# Side-chain swaps in a minibinder for a bacterial dUTPase

The target is a bacterial deoxyuridine 5'-triphosphate nucleotidohydrolase (dUTPase), an enzyme that hydrolyses dUTP and so helps keep uracil out of DNA.

Target sequence: MTIVRFKKAEMGARLPRYETPGAAGADVCSVNLATIYPGERKLISTGLACDIPAGYELQVRPRSGLAFKKGVTILNGPGTIDSDYKGVLGVLIINHGDTPFEVNVGDRIAQIVVAPVLQAQFAFTSEVGASERGEGGFGSTGVSSEAA

Starting binder, 93 residues: GDAWRRSDDFREYQRKFNQYGREFKNRIRHNAGLALRDQLRDARAFAKNFFRYLVRLIDAAFPPSQRPGVKREILRQVREDHRQLAGQVRRAN

A model of the two together, with the target as the first chain:
Amino acid sequence: MTIVRFKKAEMGARLPRYETPGAAGADVCSVNLATIYPGERKLISTGLACDIPAGYELQVRPRSGLAFKKGVTILNGPGTIDSDYKGVLGVLIINHGDTPFEVNVGDRIAQIVVAPVLQAQFAFTSEVGASERGEGGFGSTGVSSEAA
Amino acid sequence: GDAWRRSDDFREYQRKFNQYGREFKNRIRHNAGLALRDQLRDARAFAKNFFRYLVRLIDAAFPPSQRPGVKREILRQVREDHRQLAGQVRRAN
Repeated sequence: MTIVRFKKAEMGARLPRYETPGAAGADVCSVNLATIYPGERKLISTGLACDIPAGYELQVRPRSGLAFKKGVTILNGPGTIDSDYKGVLGVLIINHGDTPFEVNVGDRIAQIVVAPVLQAQFAFTSEVGASERGEGGFGSTGVSSEAA
Repeated sequence: GDAWRRSDDFREYQRKFNQYGREFKNRIRHNAGLALRDQLRDARAFAKNFFRYLVRLIDAAFPPSQRPGVKREILRQVREDHRQLAGQVRRAN
């Protein structure tokens, strides 16, 4: 079992919480009181300083209900929080909706996903391997599957 | 006494106050097209909501013996800030 530790860096900070046993993300709460007007973005503090174990990251993702009902999302989503980041976990919310989005202390404003990290070495090559897709992208191998 | 005035927790409340001031000014800017009465009503409602938020944090952060003193000082600051900002709203109209 992986443990992610947090220091309470601001008053009102609450630990992240999974809502259900099958939840992929844990809800994080605001310690800020703010209004995010249409077209604006704001960094909202969770008041939690992160202590992420090596080999893992936190991803800050929007809550689907807020995205659907209010038109708000995470501007840099998924926000990547490296294991050597020890600062306060902030949620960068952008309002694409047409009404002001009110943030109150304790509001569940985002979710976090704990994910393993794989770092690679990168190298040049003169040729790339062959594939059916080849240089195609963005659905180049077809949308429908028809029997020949 | 007043040792809590120099505490890290009280300094945290002062930072929250600065944030509140910025949010209040932003709210006044966005409300500039409303009738004066509606602007003042919104300003009062926001100030009240901010005070409730601070009280919840005080109860979580300070021992019961210190809470009345901290609450009294915070209420004084919220009232003074609100008076100054409400004055700005009136002068702009």

The site is a patch of strands and loops. The binder's first helix runs from target Glu10 and Met11, past Ala34 and Thr35, to Tyr37, Glu40 and Lys42. Its second helix meets target Met11, Leu33, Asn104 and Val105.

All structures and effects on binding here are computed, not measured. Each mutant is built on, and compared with, the best design so far, called the parent sequence.

## 1. Asn26 to Trp

Asn26, on the binder's first helix, only grazes target Thr35, Tyr37, Glu40 and Lys42. The predicted verdict on the Trp mutant is a greatly impaired binder, and the swap is dropped.

The mutant cannot be placed reliably on the target. The bulky indole may not fit among these neighbours.

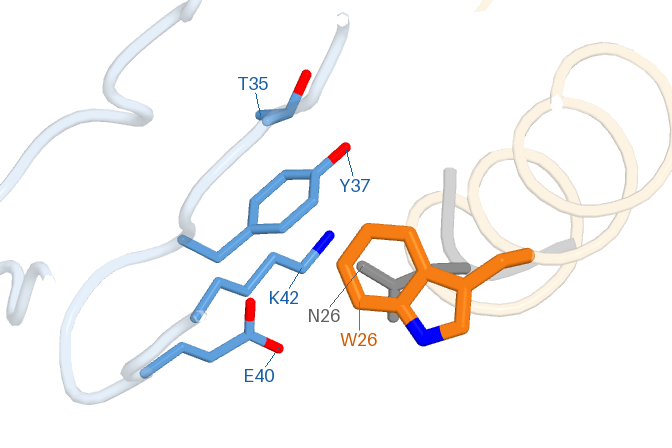
Asn26 to Trp, with the old side chain gray, the new one orange, and target Thr35, Tyr37, Glu40 and Lys42 blue. Here and below, any dashes link polar atoms that lie close in one sampled model; the description keeps to bonds found in a majority of the models.

## 2. His30 to Phe

Binder His30, a turn further along, rests on target Tyr37 and hydrogen-bonds to Glu40. Swapping it for Phe is predicted to be unfavorable, so His stays.

No dependable binding geometry emerges. Phe keeps an aromatic ring but cannot donate a hydrogen bond, which may be the problem.

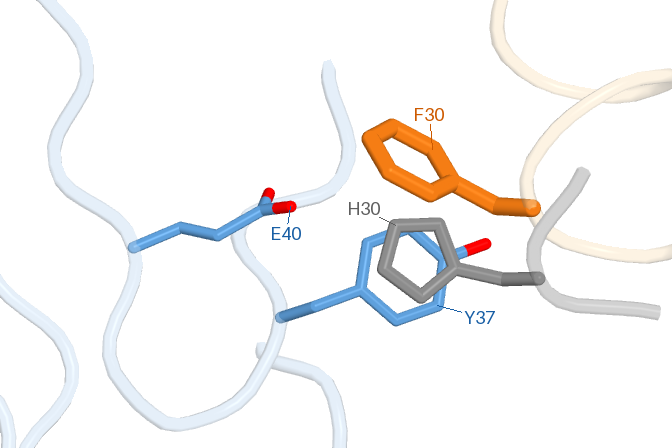
His30 to Phe, overlaid on the parent's pose, with target Tyr37 and Glu40.

## 3. Asn26 to Tyr

Binder Asn26, with its glancing contacts, now becomes Tyr. This mutant is expected to bind about as tightly as the parent sequence, which is retained.

Tyr26 lies against target Tyr37, Glu40 and Lys42 and hydrogen-bonds to Glu40. Binder Gln19 shifts its hydrogen bond from target Asn32 to the Leu33 backbone. A ring smaller than indole apparently fits, but added contacts need not bring a gain.

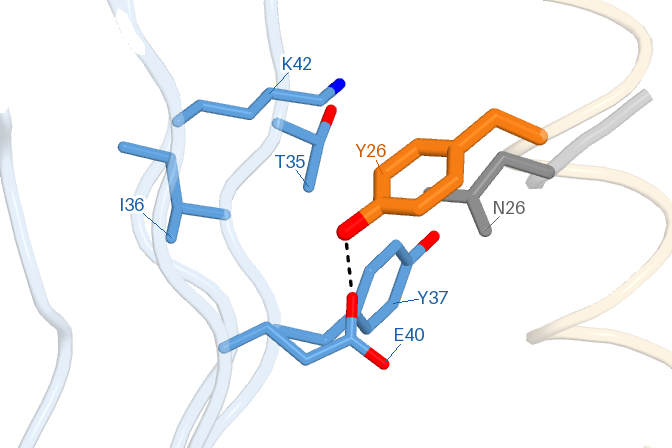
Asn26 to Tyr, with target Thr35, Ile36, Tyr37, Glu40 and Lys42.

## 4. Glu23 to Val

Glu23, on the first helix, touches target Ala34, hydrogen-bonds to the Thr35 backbone and forms a salt bridge with Lys42. For the Val mutant, the computed verdict is an impaired binder, and Glu stays.

The mutant's placement is uncertain. Val offers no charge or polar group to a surface bearing a lysine, and its branched shape suits helices poorly, so either could contribute.

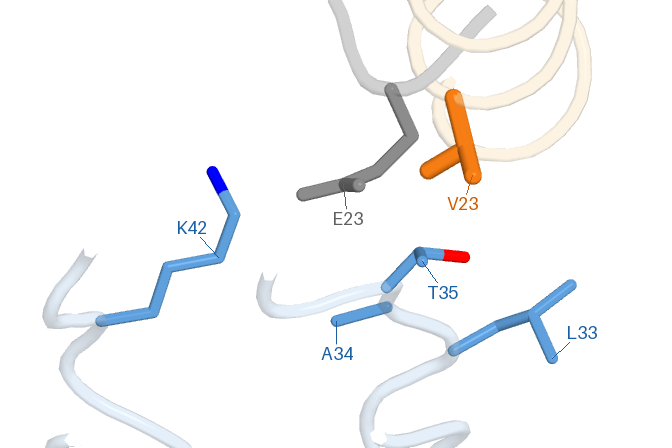
Glu23 to Val, with target Leu33, Ala34, Thr35 and Lys42.

## 5. Tyr13 to Leu

Tyr13, early in the first helix, just brushes target Met11. The swap to Leu is predicted to be favorable, and this mutant becomes the parent sequence.

Leu13 also only brushes Met11, while binder Ala61 loses its contact with that residue. The contacts do not explain the gain.

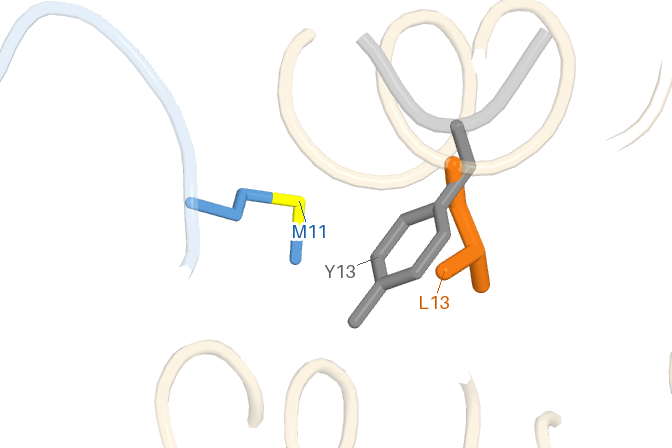
Tyr13 to Leu, with target Met11.

## 6. Glu12 to Asp

Binder Glu12 leans on target Glu10 and Met11 and hydrogen-bonds to the Met11 backbone, bringing its negative charge close to that of Glu10. With Asp here, modelled binding is about the same, so the parent sequence stands.

Asp12 keeps only the packing against Met11. Reduced repulsion may offset the lost contacts.

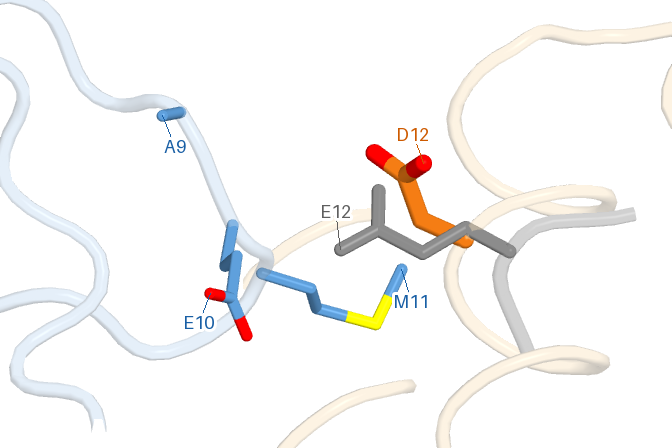
Glu12 to Asp, with target Ala9, Glu10 and Met11.

## 7. Phe50 to His

Phe50, on the second helix, sits against target Leu33. The His mutant is predicted to be an equivalent binder and is not carried forward.

His50 hardly reaches Leu33, which suggests that the phenyl ring's contact is worth little overall.

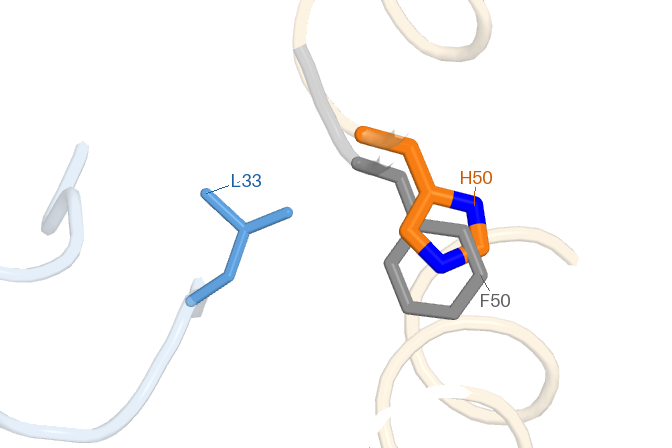
Phe50 to His, with target Leu33.

## 8. Glu12 to Tyr and Arg27 to Ile

On the first helix, Glu12 contacts target Glu10 and Met11, while Arg27 hydrogen-bonds to target Thr35 and pairs with the charge of Glu102. Together, the swaps to Tyr and Ile are computed to be unfavorable, and neither is kept.

Tyr12 still touches both its neighbours and hydrogen-bonds to Glu10, but Ile27 merely skims target Thr35 and Tyr37. Binder Ala61 regains target Met11, and binder Asn49 loses its bond to Asn104. Losing the arginine's polar contacts is a plausible cause, though neither swap is tested alone.

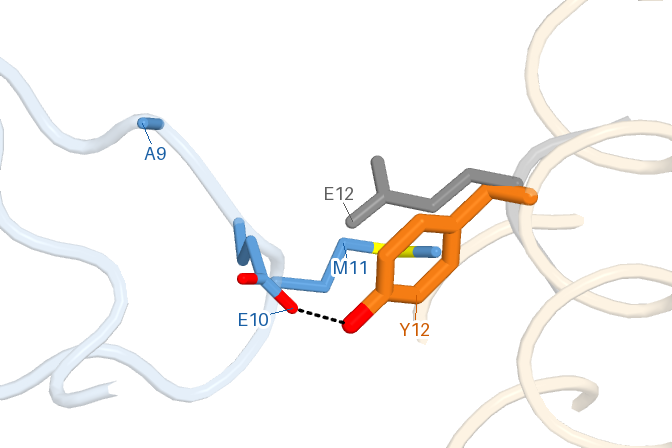
Glu12 to Tyr, with target Ala9, Glu10 and Met11.

## 9. Arg22 to Glu

Arg22, on the first helix, makes no lasting contact with the target. The Glu mutant is expected to bind much like the parent sequence, which is unchanged.

Glu22 finds no partner either, which is probably why reversing the charge matters so little.

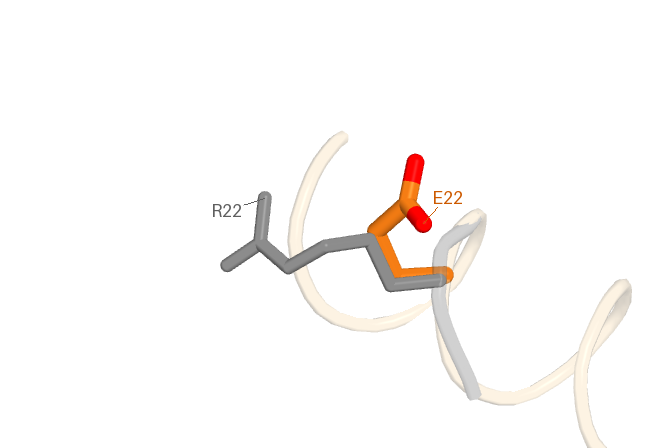
Arg22 to Glu, with no target residue near enough to draw.

## 10. Glu23 to Trp

In the current parent sequence, Glu23 touches target Ala34 and forms its salt bridge with Lys42. The predicted verdict on Trp is an impaired binder, so it is set aside.

Trp23 lies against target Leu33 instead, and binder Ala61 again meets Met11. As with Val, a hydrophobic side chain seems a poor substitute for an acid near Lys42.

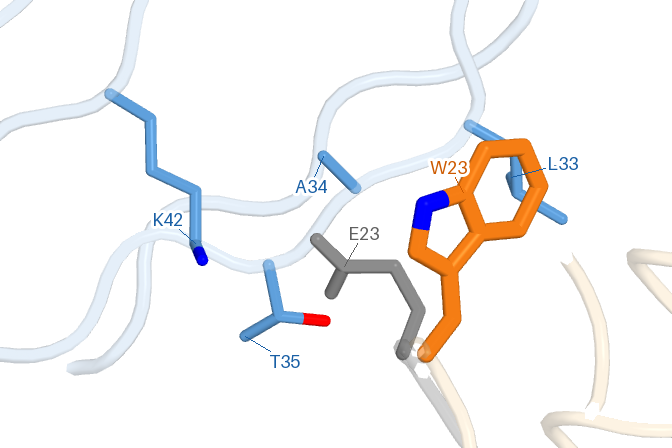
Glu23 to Trp, with target Leu33, Ala34, Thr35 and Lys42.

## 11. His30 to Ile

Binder His30, the partner of target Tyr37 and Glu40, now becomes Ile. The prediction is unfavorable, and His remains.

Ile30 still covers Tyr37 but cannot bond to Glu40. Binder Arg56 gains contacts with target Val105 and Asp107, while binder Glu23 loses its packing on Ala34 and binder Asn49 its bond to Asn104. Together with the Phe mutant, this suggests that position 30 needs polarity as well as packing.

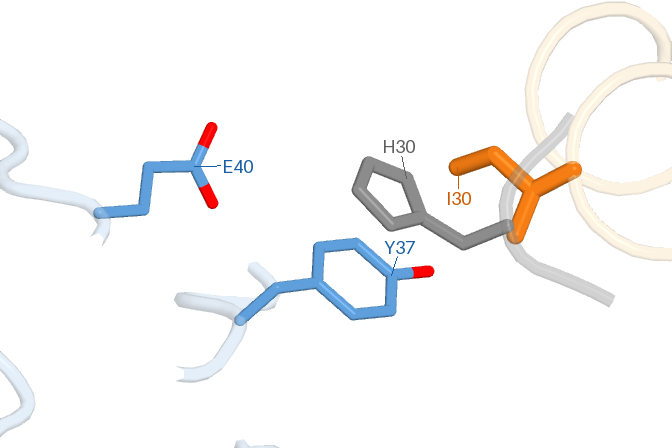
His30 to Ile, with target Tyr37 and Glu40.

## 12. Phe50 to Met

Binder Phe50, resting on target Leu33, is swapped for Met. The mutant is predicted to bind far more tightly and becomes the parent sequence.

Met50 touches Leu33 only lightly. Binder Phe46 loses its contact with Leu33, and binder Tyr20 gains one with target Val105. These changes do not readily explain so large a gain, although a flexible chain may let the helices settle in a way that the Phe and His rings do not.

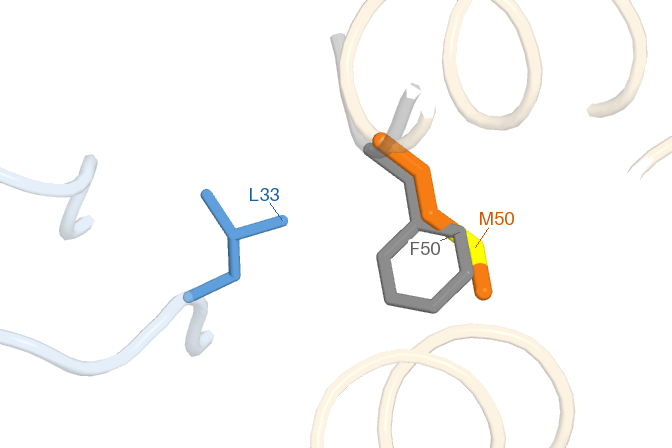
Phe50 to Met, with target Leu33.

## 13. Asn49 to Arg and Tyr53 to Asn

On the second helix, Asn49 hydrogen-bonds to target Asn104, and Tyr53 covers target Leu33, Asn104 and Val105. The computed verdict on the double mutant is a greatly improved binder, and both swaps enter the parent sequence.

Arg49 keeps the Asn104 bond, lies along Leu33 and Glu102, forms a salt bridge with Glu102, and bonds to the backbones of Ala34 and Val103. Asn53 retains the tyrosine's packing partners and adds hydrogen bonds to Asn104 and the Val105 backbone. Binder Lys16 now bonds to target Asn32, while binder Tyr20 leaves Val105 for Asn32 and the Val31 backbone.

Satisfying the target's exposed backbone groups probably helps, but the credit cannot be divided between the swaps.

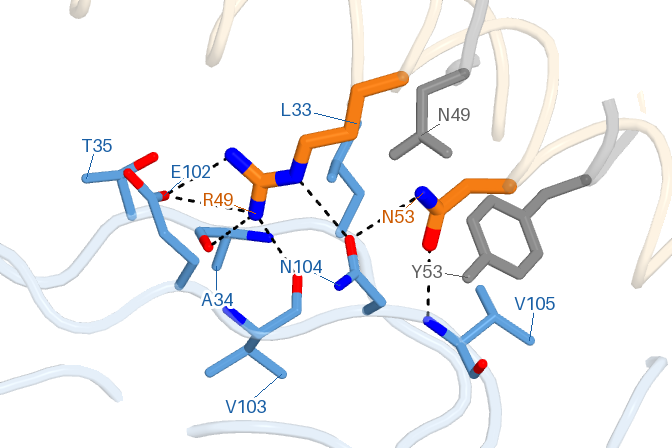
Asn49 to Arg and Tyr53 to Asn, with target Leu33 through Thr35 and Glu102 through Val105.

## 14. Glu23 to Asp

Binder Glu23, which here engages target Ala34, the Thr35 backbone and Lys42, is shortened to Asp. The swap has essentially no predicted effect and is not adopted.

Asp23 makes only faint contact with Leu33, Ala34 and Lys42. In the binder, Tyr20 moves its backbone bond from target Val31 to Leu33, Met50 loses its packing on Leu33, and Glu12 nears the like charge of Glu10. Since Asp is tolerated where Val and Trp are not, albeit in earlier parents, negative charge may matter more than exact contacts.

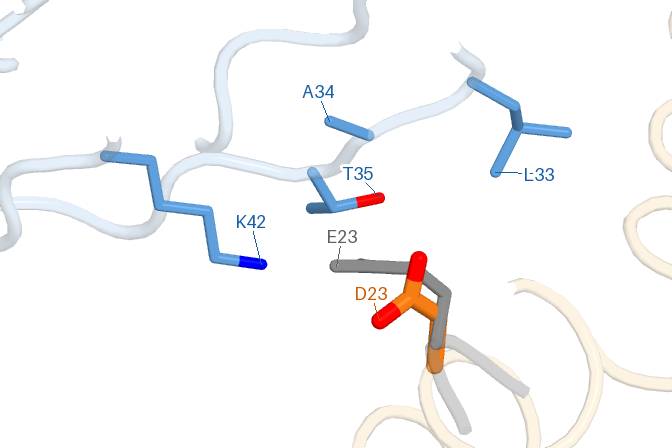
Glu23 to Asp, with target Leu33, Ala34, Thr35 and Lys42.

## 15. Lys16 to Asp and Tyr20 to Phe

On the first helix, Lys16 forms a salt bridge with target Glu10 and bonds to Asn32 and the Val31 backbone. Binder Tyr20 bonds to that same backbone and rests on Asn32 and Leu33. With Asp and Phe in their places, modelled binding roughly matches the parent sequence, which is retained.

Asp16 only grazes target Met11, while Phe20 lies against Asn32, Leu33 and Val105. Either the lost polar contacts contribute little, or one swap compensates for the other.

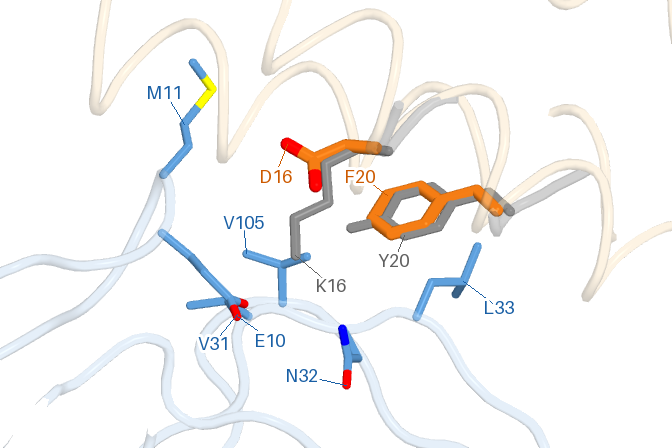
Lys16 to Asp and Tyr20 to Phe, with target Glu10, Met11, Val31, Asn32, Leu33 and Val105.

## 16. Ala60 to Tyr

Ala60, on the second helix, scarcely reaches target Gly12. The predicted verdict on the Tyr mutant is an equivalent binder, so Ala stays.

Tyr60 spreads over target Met11, Gly12 and Ala13 and bonds to the Ala13 backbone. There appears to be room here, but filling it brings no clear benefit.

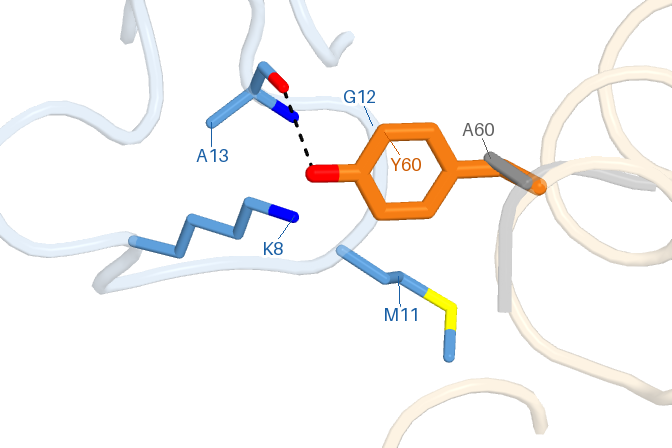
Ala60 to Tyr, with target Lys8, Met11, Gly12 and Ala13.

## What this target wants from a binder

The best design is mutant 13, which carries Tyr13 to Leu, Phe50 to Met, Asn49 to Arg and Tyr53 to Asn. It is predicted to bind far better than the start.

Final sequence: GDAWRRSDDFRELQRKFNQYGREFKNRIRHNAGLALRDQLRDARAFAKRMFRNLVRLIDAAFPPSQRPGVKREILRQVREDHRQLAGQVRRAN

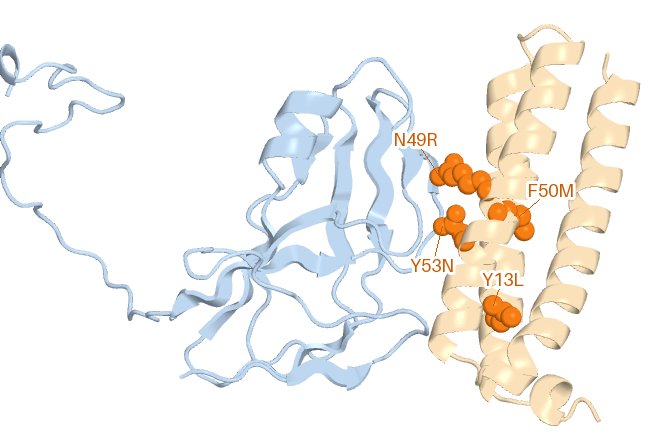
The final complex, with the target pale blue, the binder pale orange, and side chains that differ from the start as orange spheres.

On the binder's second helix, the predictions favor Arg49 and Asn53 as a pair, offering hydrogen bonds to the target stretch from Glu102 to Val105. Beside target Leu33, they prefer flexible Met at position 50 to Phe or His.

On the first helix, they favor Leu over Tyr at 13 beside target Met11, an acid at 23 near Lys42, and His at 30 against Tyr37, although its bond to Glu40 is absent from the final model. Binder Arg27, facing Thr35 and Glu102, also looks worth keeping, on the evidence of a double mutant only.

The predictions argue against Trp at 26 and hydrophobic replacements at 23 or 30. They are indifferent to the extra packing from Tyr at 26 or 60, so suitable chemistry seems to count for more here than a larger interface.